Client: What stands out at this site on the target, a ketosteroid isomerase homolog from Bacteroidota?

Consultant: A helical glutamate that several nanobody side chains meet at once. The structures and binding effects here are all computed predictions, not measurements.

Client: The target reads: MKKIIYTAKVLVILILSSISSYAQQFNGNRDDIDVILKNTAQFSAYVMASDYQGISNSYTADAKIFPNKSNILSGDSIIEYWTLPEGISTPYHKIRQEEITIVGNTAYDYGYYEGKTKHKDGRISTWAGKYVIVWKKVDADWKMYLDIWNSTPQQSLP

The starting nanobody reads: QVQLVESGGGLVQAGGSLRLSCAASESTSGVIKMGWFRQAPGPEREFVATISLSDGGTYYRNSVKGRFTISRDNAKNTVYLQMNNMKPEDTAVYYCAAIELPPDNPGDRLYYWGQGTQVTVSS

Structure prediction before any mutation:
């Protein structure tokens, strides 16, 4: 009986350890988090579709973005930043949250991103990085208010 | 490195017109867009207009649509901003910009700036 109990405890610890090593942290109202997760996936879809109006509408009217080696950009500068010339596109874009914390009508969100650029000559470039986004609740929706990112060291992608 | 030289700024009365030009002193290889940003007193530099170097597509700040026109000559090393029906809120230092996709991280942008030219619209 004692040996069976120890074996079951070890098995549970290993299972919990595996789950814990992969778990994202979402702190706050579930409905609000679900909207943020949906809007994050929609943002990546807009990027991959070159839907620059959809991208712009994902931000609050007073939003700021913080591109690397650039001034802080706001307003119409945000849609200009995302707009690529014809023949250049982003066929792959993904955001993976590590943690979201809701505090009233504000959310703090950080994680990692990756994407691919298709150049005019057909060449594909892969990129990855990390971000922090501050979200604001606007009516029943959530939009990005502050968005900062920078690249991570180059990683092997399959 | 791309170096940019702006010209054409100055003082104009409300309702008047000015034309800015920006010459690139070196090859624009790797540059995807050129255009104009402006900075009124304060920390922020705001987008005004850009033009794609590959397809000629133009993009404008909403407050200048219909009043400002960006263009590029056949040499492709010079861009122009025609500013018509100017308003006091257009008063700013105007900066020419060239925008490149960084070779090692094309998910980002690399901005090259001119020195700026003052535009003042009197009421």
């Amino acid at each position: 009986m004692k040996k069976i109990i120890y074996t079951a405890k070890v098995l549970v610890i290993l299972i919990l350890s595996s789950i814990s090593s992969y778990a994202q942290q979402f702190n706050g109202n579930r409905d609000d988090i679900d909207v943020i997760l949906k809007n994050t996936a929609q943002f990546s879809a807009y990027v991959m579709a070159s839907d620059y109006q959809g991208i712009s509408n994902s931000y609050t009217a007073d939003a700021k973005i913080f591109p690397n080696k650039s001034n802080i950009l706001s307003g119409d500068s945000i849609i200009e930043y995302w707009t690529l010339p014809e023949g250049i596109s982003t066929p792959y874009h993904k955001i993976r949250q590590e943690e979201i914390t809701i505090v009233g009508n504000t959310a703090y969100d950080y994680g990692y991103y990756e994407g691919k650029t298709k150049h005019k000559d057909g060449r594909i470039s892969t990129w990855a990085g990390k971000y922090v986004i501050v979200w604001k609740k606007v009516d029943a929706d959530w939009k990005m208010y502050l968005d900062i990112w920078n690249s991570t060291p180059q990683q092997s992608l399959p | 490195q791309v170096q940019l030289v702006e010209s054409g700024g100055g003082l104009v009365q409300a309702g008047g017109s000015l034309r800015l030009s920006c010459a690139a002193s070196e090859s624009t290889s790797g540059v995807i867009k050129m255009g104009w940003f402006r900075q009124a007193p304060g920390p922020e530099r705001e987008f005004v207009a850009t033009i794609s170097l590959s397809d000629g597509g133009t993009y404008y700040r909403n407050s200048v649509k219909g009043r400002f026109t960006i263009s590029r000559d056949n040499a492709k090393n010079t861009v122009y901003l025609q500013m018509n029906n100017m308003k006091p809120e257009d008063t700013a230092v105007y900066y020419c910009a060239a925008i490149e996709l960084p070779p090692d991280n094309p998910g980002d942008r690399l901005y090259y700036w001119g020195q700026g030219t003052q535009v003042t619209v009197s009421s």

How do they fit together?

Consultant: Numbering runs sequentially along each chain, without an antibody scheme. That glutamate, the target's Glu80, forms a salt bridge with the binder's Lys33 and lies against its Phe47 and Thr50. Nearby, CDR3 reaches across the target's Tyr81 and Trp127.

Client: The binder's Asp108, in CDR3, only grazes the target's Asn68, Tyr81 and Trp149. Is D108I predicted to bind better, worse or the same?

Consultant: Far worse, so the start remains the working design. No reliable binding arrangement emerges. Those light contacts explain little, but a branched hydrocarbon may suit this partly polar pocket or the loop's shape poorly.

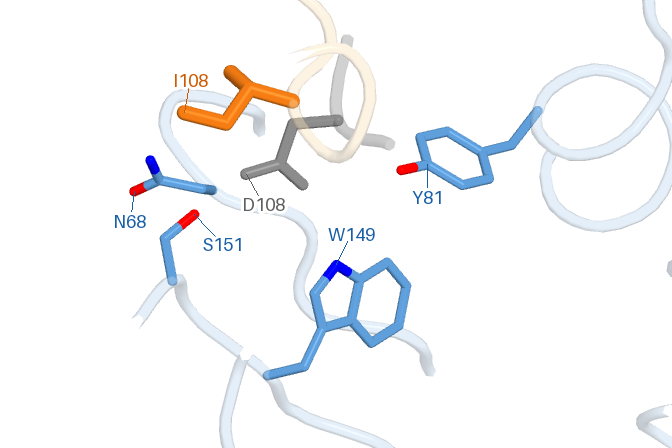
D108I is shown near Asn68, Tyr81 and Trp149, with the old side chain gray, the new one orange and target residues blue. Only one of the repeated predictions is pictured each time, with dashes for its possible hydrogen bonds; the description keeps to bonds found in a majority of the models.

Client: Tyr59 in CDR2 rests on the target's Thr83. Should Y59M be considered a gain-of-binding variant?

Consultant: Yes, it gains predicted binding and becomes the working design. Methionine touches the target's Ile79 and Glu80 as well as Thr83, probably because a flexible chain follows the helix more closely than a rigid ring. The binder's Leu110 and Tyr111 also pick up contacts with target Lys69 and Tyr81, respectively.

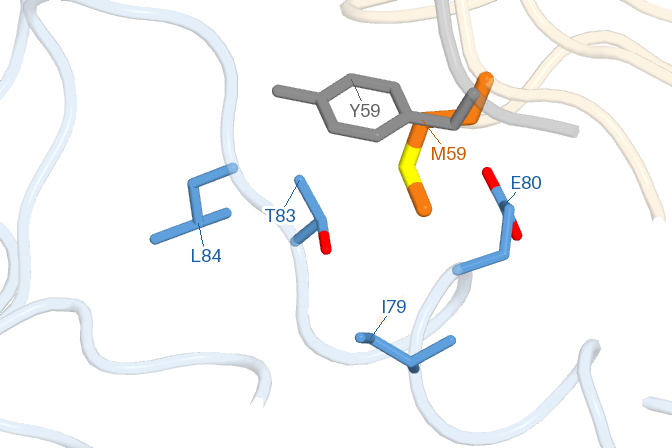
Y59M is shown with the target's Ile79, Glu80 and Thr83.

Client: That CDR3 leucine now leans on Lys69. Is L110V expected to bind worse than the working design?

Consultant: No, it is about equivalent, and leucine stays. Valine still reaches the lysine, so the shorter side chain seems sufficient.

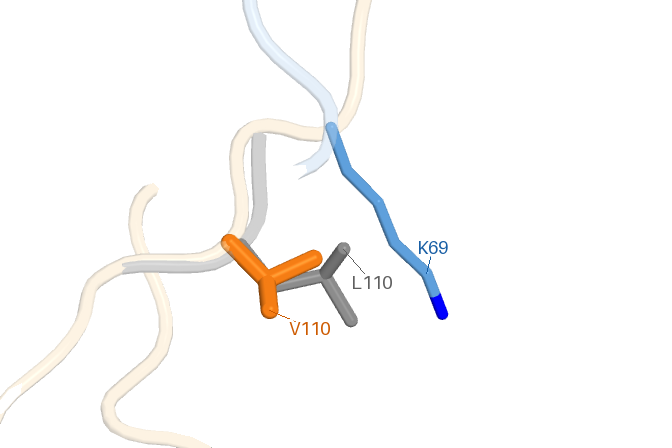
L110V is shown beside the target's Lys69.

Client: Ser54 in CDR2 touches the target's Lys120, and Leu101 in CDR3 its Ile88. Does S54A/L101K come out better, worse or the same?

Consultant: Far worse in the prediction, with no dependable docking, so neither is kept. Putting a charge against hydrophobic Ile88 could be costly, but the pair cannot separate the two effects.

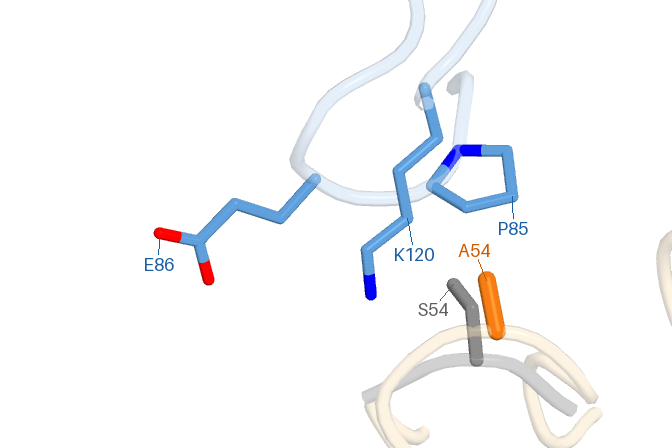
S54A is shown with the target's Pro85, Glu86 and Lys120.

Client: Ile32 in CDR1 sits against the target's Pro85. Does I32L count as a gain?

Consultant: No, predicted binding is neutral, and isoleucine remains. Leucine covers the same proline, which apparently accepts either hydrocarbon shape.

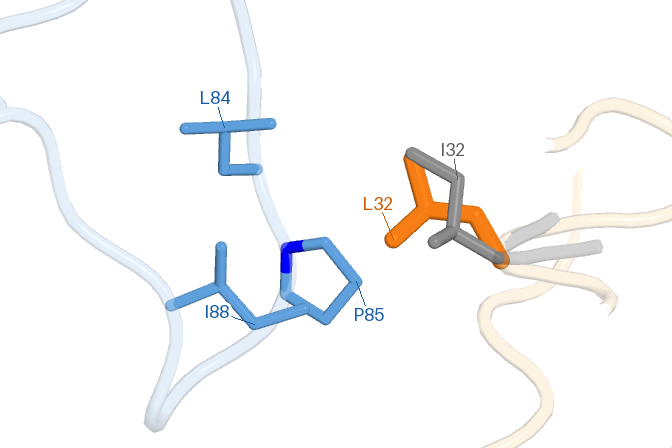
I32L is shown near the target's Leu84, Pro85 and Ile88.

Client: Tyr111 in CDR3 lies on the target's Ser70 and Tyr81. Is Y111S worse?

Consultant: No, it is computed to be equivalent and is not adopted. Serine makes no lasting contact, and the binder's Thr50 loses a hydrogen bond to Glu80. However, its Arg109 gains a salt bridge to that glutamate and its Asp108 settles against Asn68, which may compensate.

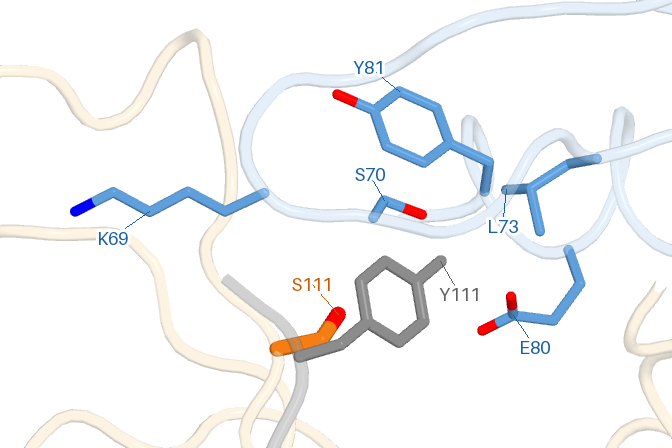
Y111S is shown with the target's Ser70, Glu80 and Tyr81.

Client: Back to Ser54, beside the target's Lys120. Is S54W better, worse or the same?

Consultant: About the same by prediction, so serine stays. Tryptophan spreads over the target's Pro85 and Ile88 as well as Lys120. There appears to be room here, though the added contact brings no clear reward.

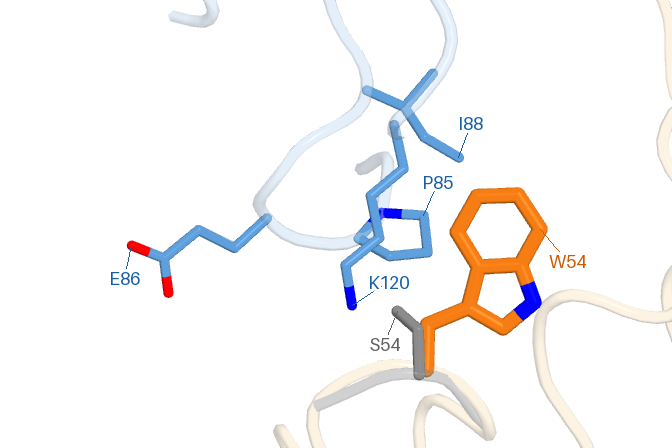
S54W is shown with the target's Pro85, Ile88 and Lys120.

Client: Asp55 in CDR2 hydrogen-bonds to the backbone of the target's Glu86, close to its negative charge. Should D55H be considered a gain?

Consultant: No, expected binding is neutral, and aspartate is retained. Histidine rests against Glu86, removing both the like-charge pairing and the hydrogen bond, perhaps an even trade. The binder's Tyr111 also slips off Tyr81.

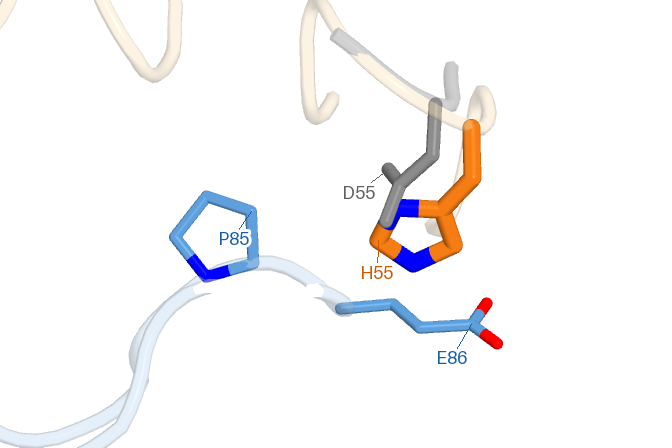
D55H is shown beside the target's Pro85 and Glu86.

Client: In CDR3, Glu100 has no stable target contact, while Tyr111 meets Ser70 and Tyr81. Is E100M/Y111F worse than the working design?

Consultant: No, it is predicted to be better, and both replacements carry forward. Methionine makes no lasting contact either, phenylalanine keeps tyrosine's partners, and the binder's Leu110 leaves Lys69. These contacts do not explain the gain. Shedding a charge and a hydroxyl might reduce the cost of displacing water, but neither replacement can be credited alone.

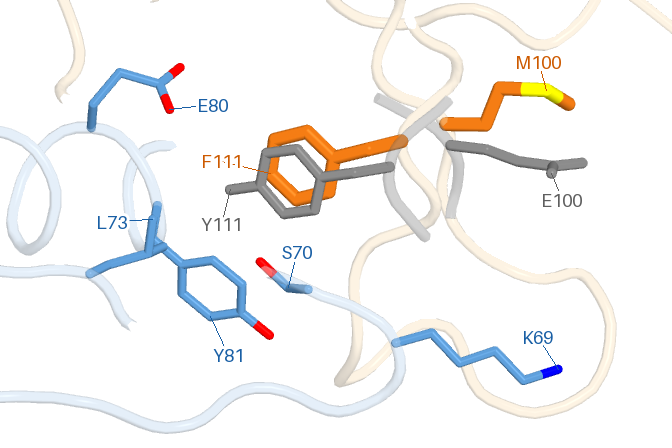
Y111F and E100M are shown with the target's Ser70, Glu80 and Tyr81.

Client: What about S54G, removing the side chain that touches the target's Lys120: better, worse or the same?

Consultant: The same, as modelled, and it is set aside. Glycine only brushes the lysine. Since both glycine and tryptophan are tolerated, Leu101's replacement looks the likelier cause of the S54A/L101K loss, though that remains an inference.

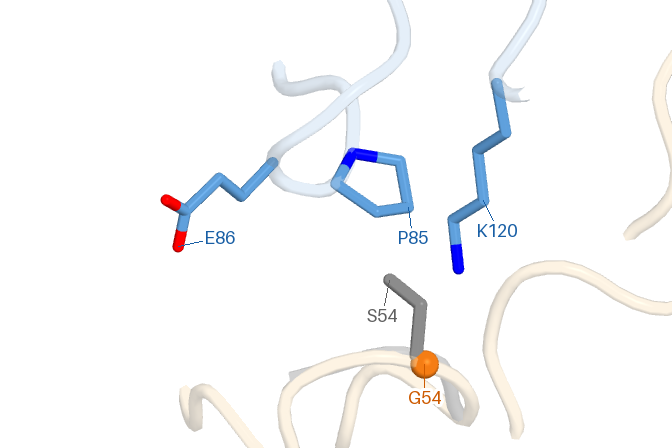
S54G is shown with the target's Pro85, Glu86 and Lys120.

Client: Arg109 in CDR3 lies against the target's Tyr81 and hydrogen-bonds to the backbone of Tyr81 and Trp82. Is R109M a gain-of-binding variant?

Consultant: No, it loses a great deal of predicted binding, so arginine stays. Methionine preserves the contact with Tyr81 but cannot donate those bonds. A new hydrogen bond from the binder's Asn105 to target Ser151 does not make up for it. Arginine probably matters because it satisfies backbone carbonyls near the helix's end.

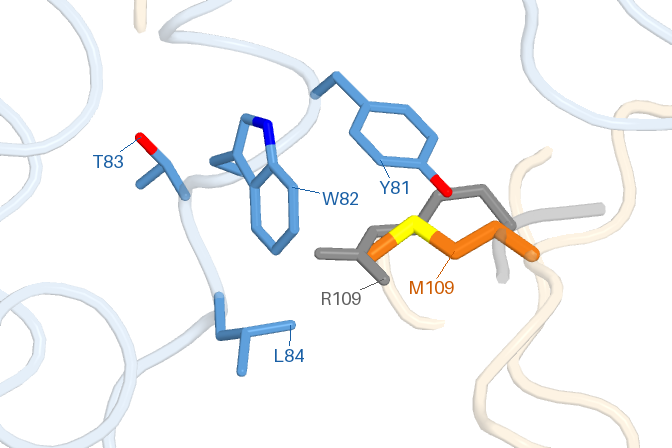
R109M is shown with the target's Tyr81, Trp82 and Thr83.

Client: Lys33 in CDR1 pairs with the target's Glu80 and bonds to the backbone of Glu80 and Thr83. Is K33R/R109K, which also replaces the arginine holding Tyr81 and Trp82, worse?

Consultant: Yes, it is predicted to be far worse and is dropped. No convincing complex forms, although both positive charges survive. Side-chain reach and hydrogen-bond geometry likely matter at one or both positions.

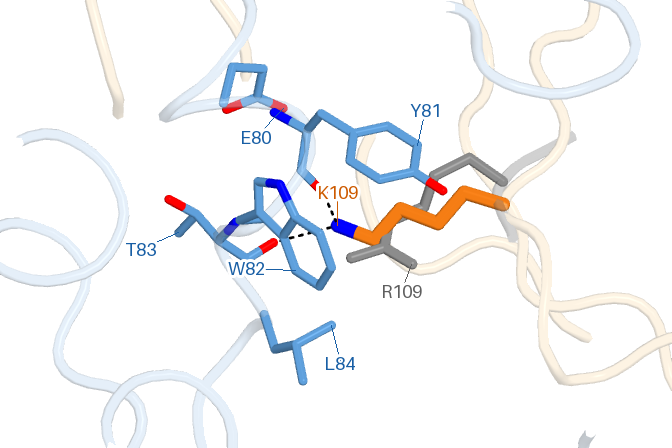
R109K is shown with the target's Glu80, Tyr81 and Trp82.

Client: Pro102 in CDR3 makes no consistent contact with the target. Is P102D better, worse or the same?

Consultant: Better in the prediction, and it joins the working design. Aspartate forms a salt bridge with the target's Lys69. The binder's Leu110 returns to that lysine, and its Asp108 gains a hydrogen bond to Asn68. Charge pairing is the likely benefit, though removing proline may also let the loop settle.

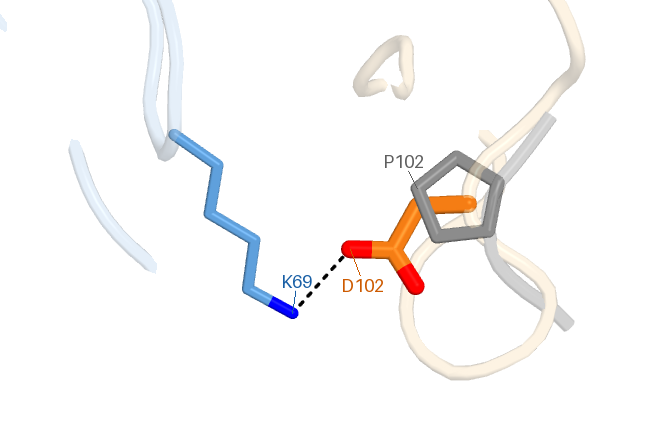
P102D is shown beside the target's Lys69.

Client: Gly107 in CDR3 skims the target's Tyr81, Thr117 and Trp127. Should G107V be considered a gain?

Consultant: No, computed binding is neutral, so glycine remains. Valine nestles against the target's Trp82 and Trp127, and its backbone bonds to Tyr81. Meanwhile the binder's Leu110 loses Lys69 and its Phe111 loses Tyr81, so the loop may simply be exchanging contacts.

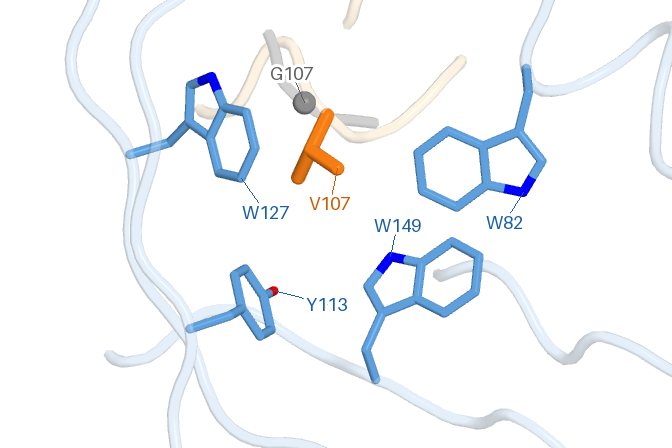
G107V is shown with the target's Trp82, Trp127 and Trp149.

Client: Thr50 in CDR2 touches and hydrogen-bonds to the target's Glu80, while Leu101 now lightly meets its Leu84, Ile88, Thr117 and His119. Is T50V/L101M worse?

Consultant: Yes, predicted binding is worse, and neither is kept. Methionine rests on Ile88, while valine still touches Glu80 but lacks the hydroxyl to bond with it. That lost bond is a plausible cause, though the methionine could also contribute.

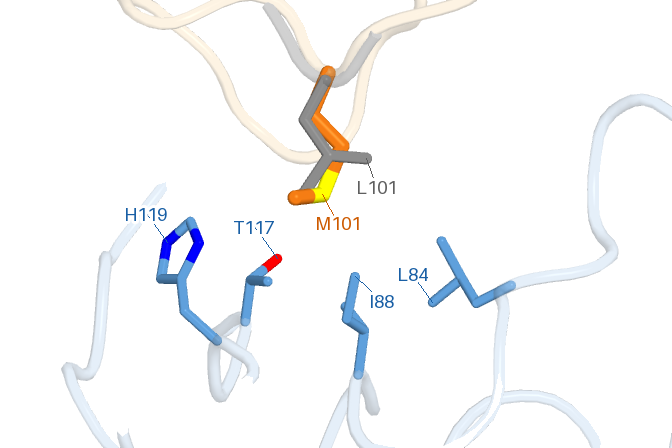
L101M is shown with the target's Leu84, Ile88, Thr117 and His119.

Client: Which design is best overall?

Consultant: Y59M/E100M/P102D/Y111F, predicted to bind far better than the start, with a confidently modelled interface.

Its sequence is: QVQLVESGGGLVQAGGSLRLSCAASESTSGVIKMGWFRQAPGPEREFVATISLSDGGTMYRNSVKGRFTISRDNAKNTVYLQMNNMKPEDTAVYYCAAIMLDPDNPGDRLFYWGQGTQVTVSS

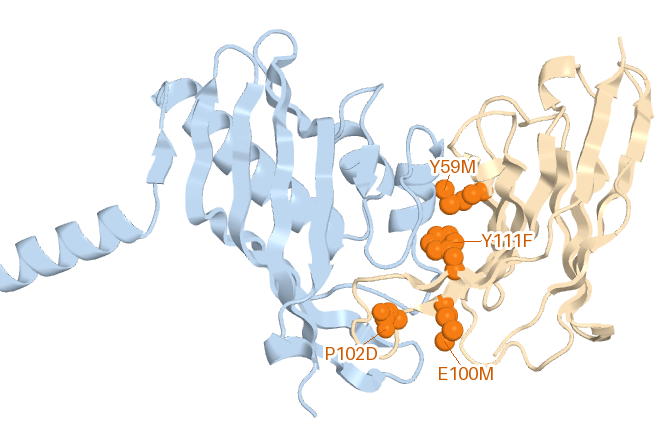
The final complex is shown with the target pale blue, the binder pale orange and the changed side chains as orange spheres.

Client: So what does this target want from a binder?

Consultant: The predictions favor precise polar contacts along the helix around target Glu80: the binder's Lys33 and Thr50 at that glutamate, and its Arg109 at the Tyr81 backbone. They also favor binder Asp108, which ends up bonded to Asn68 and Trp149, and an aspartate at 102 facing Lys69. Flexible, hydrophobic Met59 suits the helix surface, and Met100 with Phe111 is favored as a pair.

The binder's Glu44, Phe47, Asn62 and Pro106 also line the interface, but their alternatives are untested. Positions 32, 54, 55, 107 and 110 tolerate the single replacements tried without a predicted gain. Avoid hydrophobic replacements at 108 or 109, be wary of a charge at 101, and do not assume that lysine and arginine are interchangeable.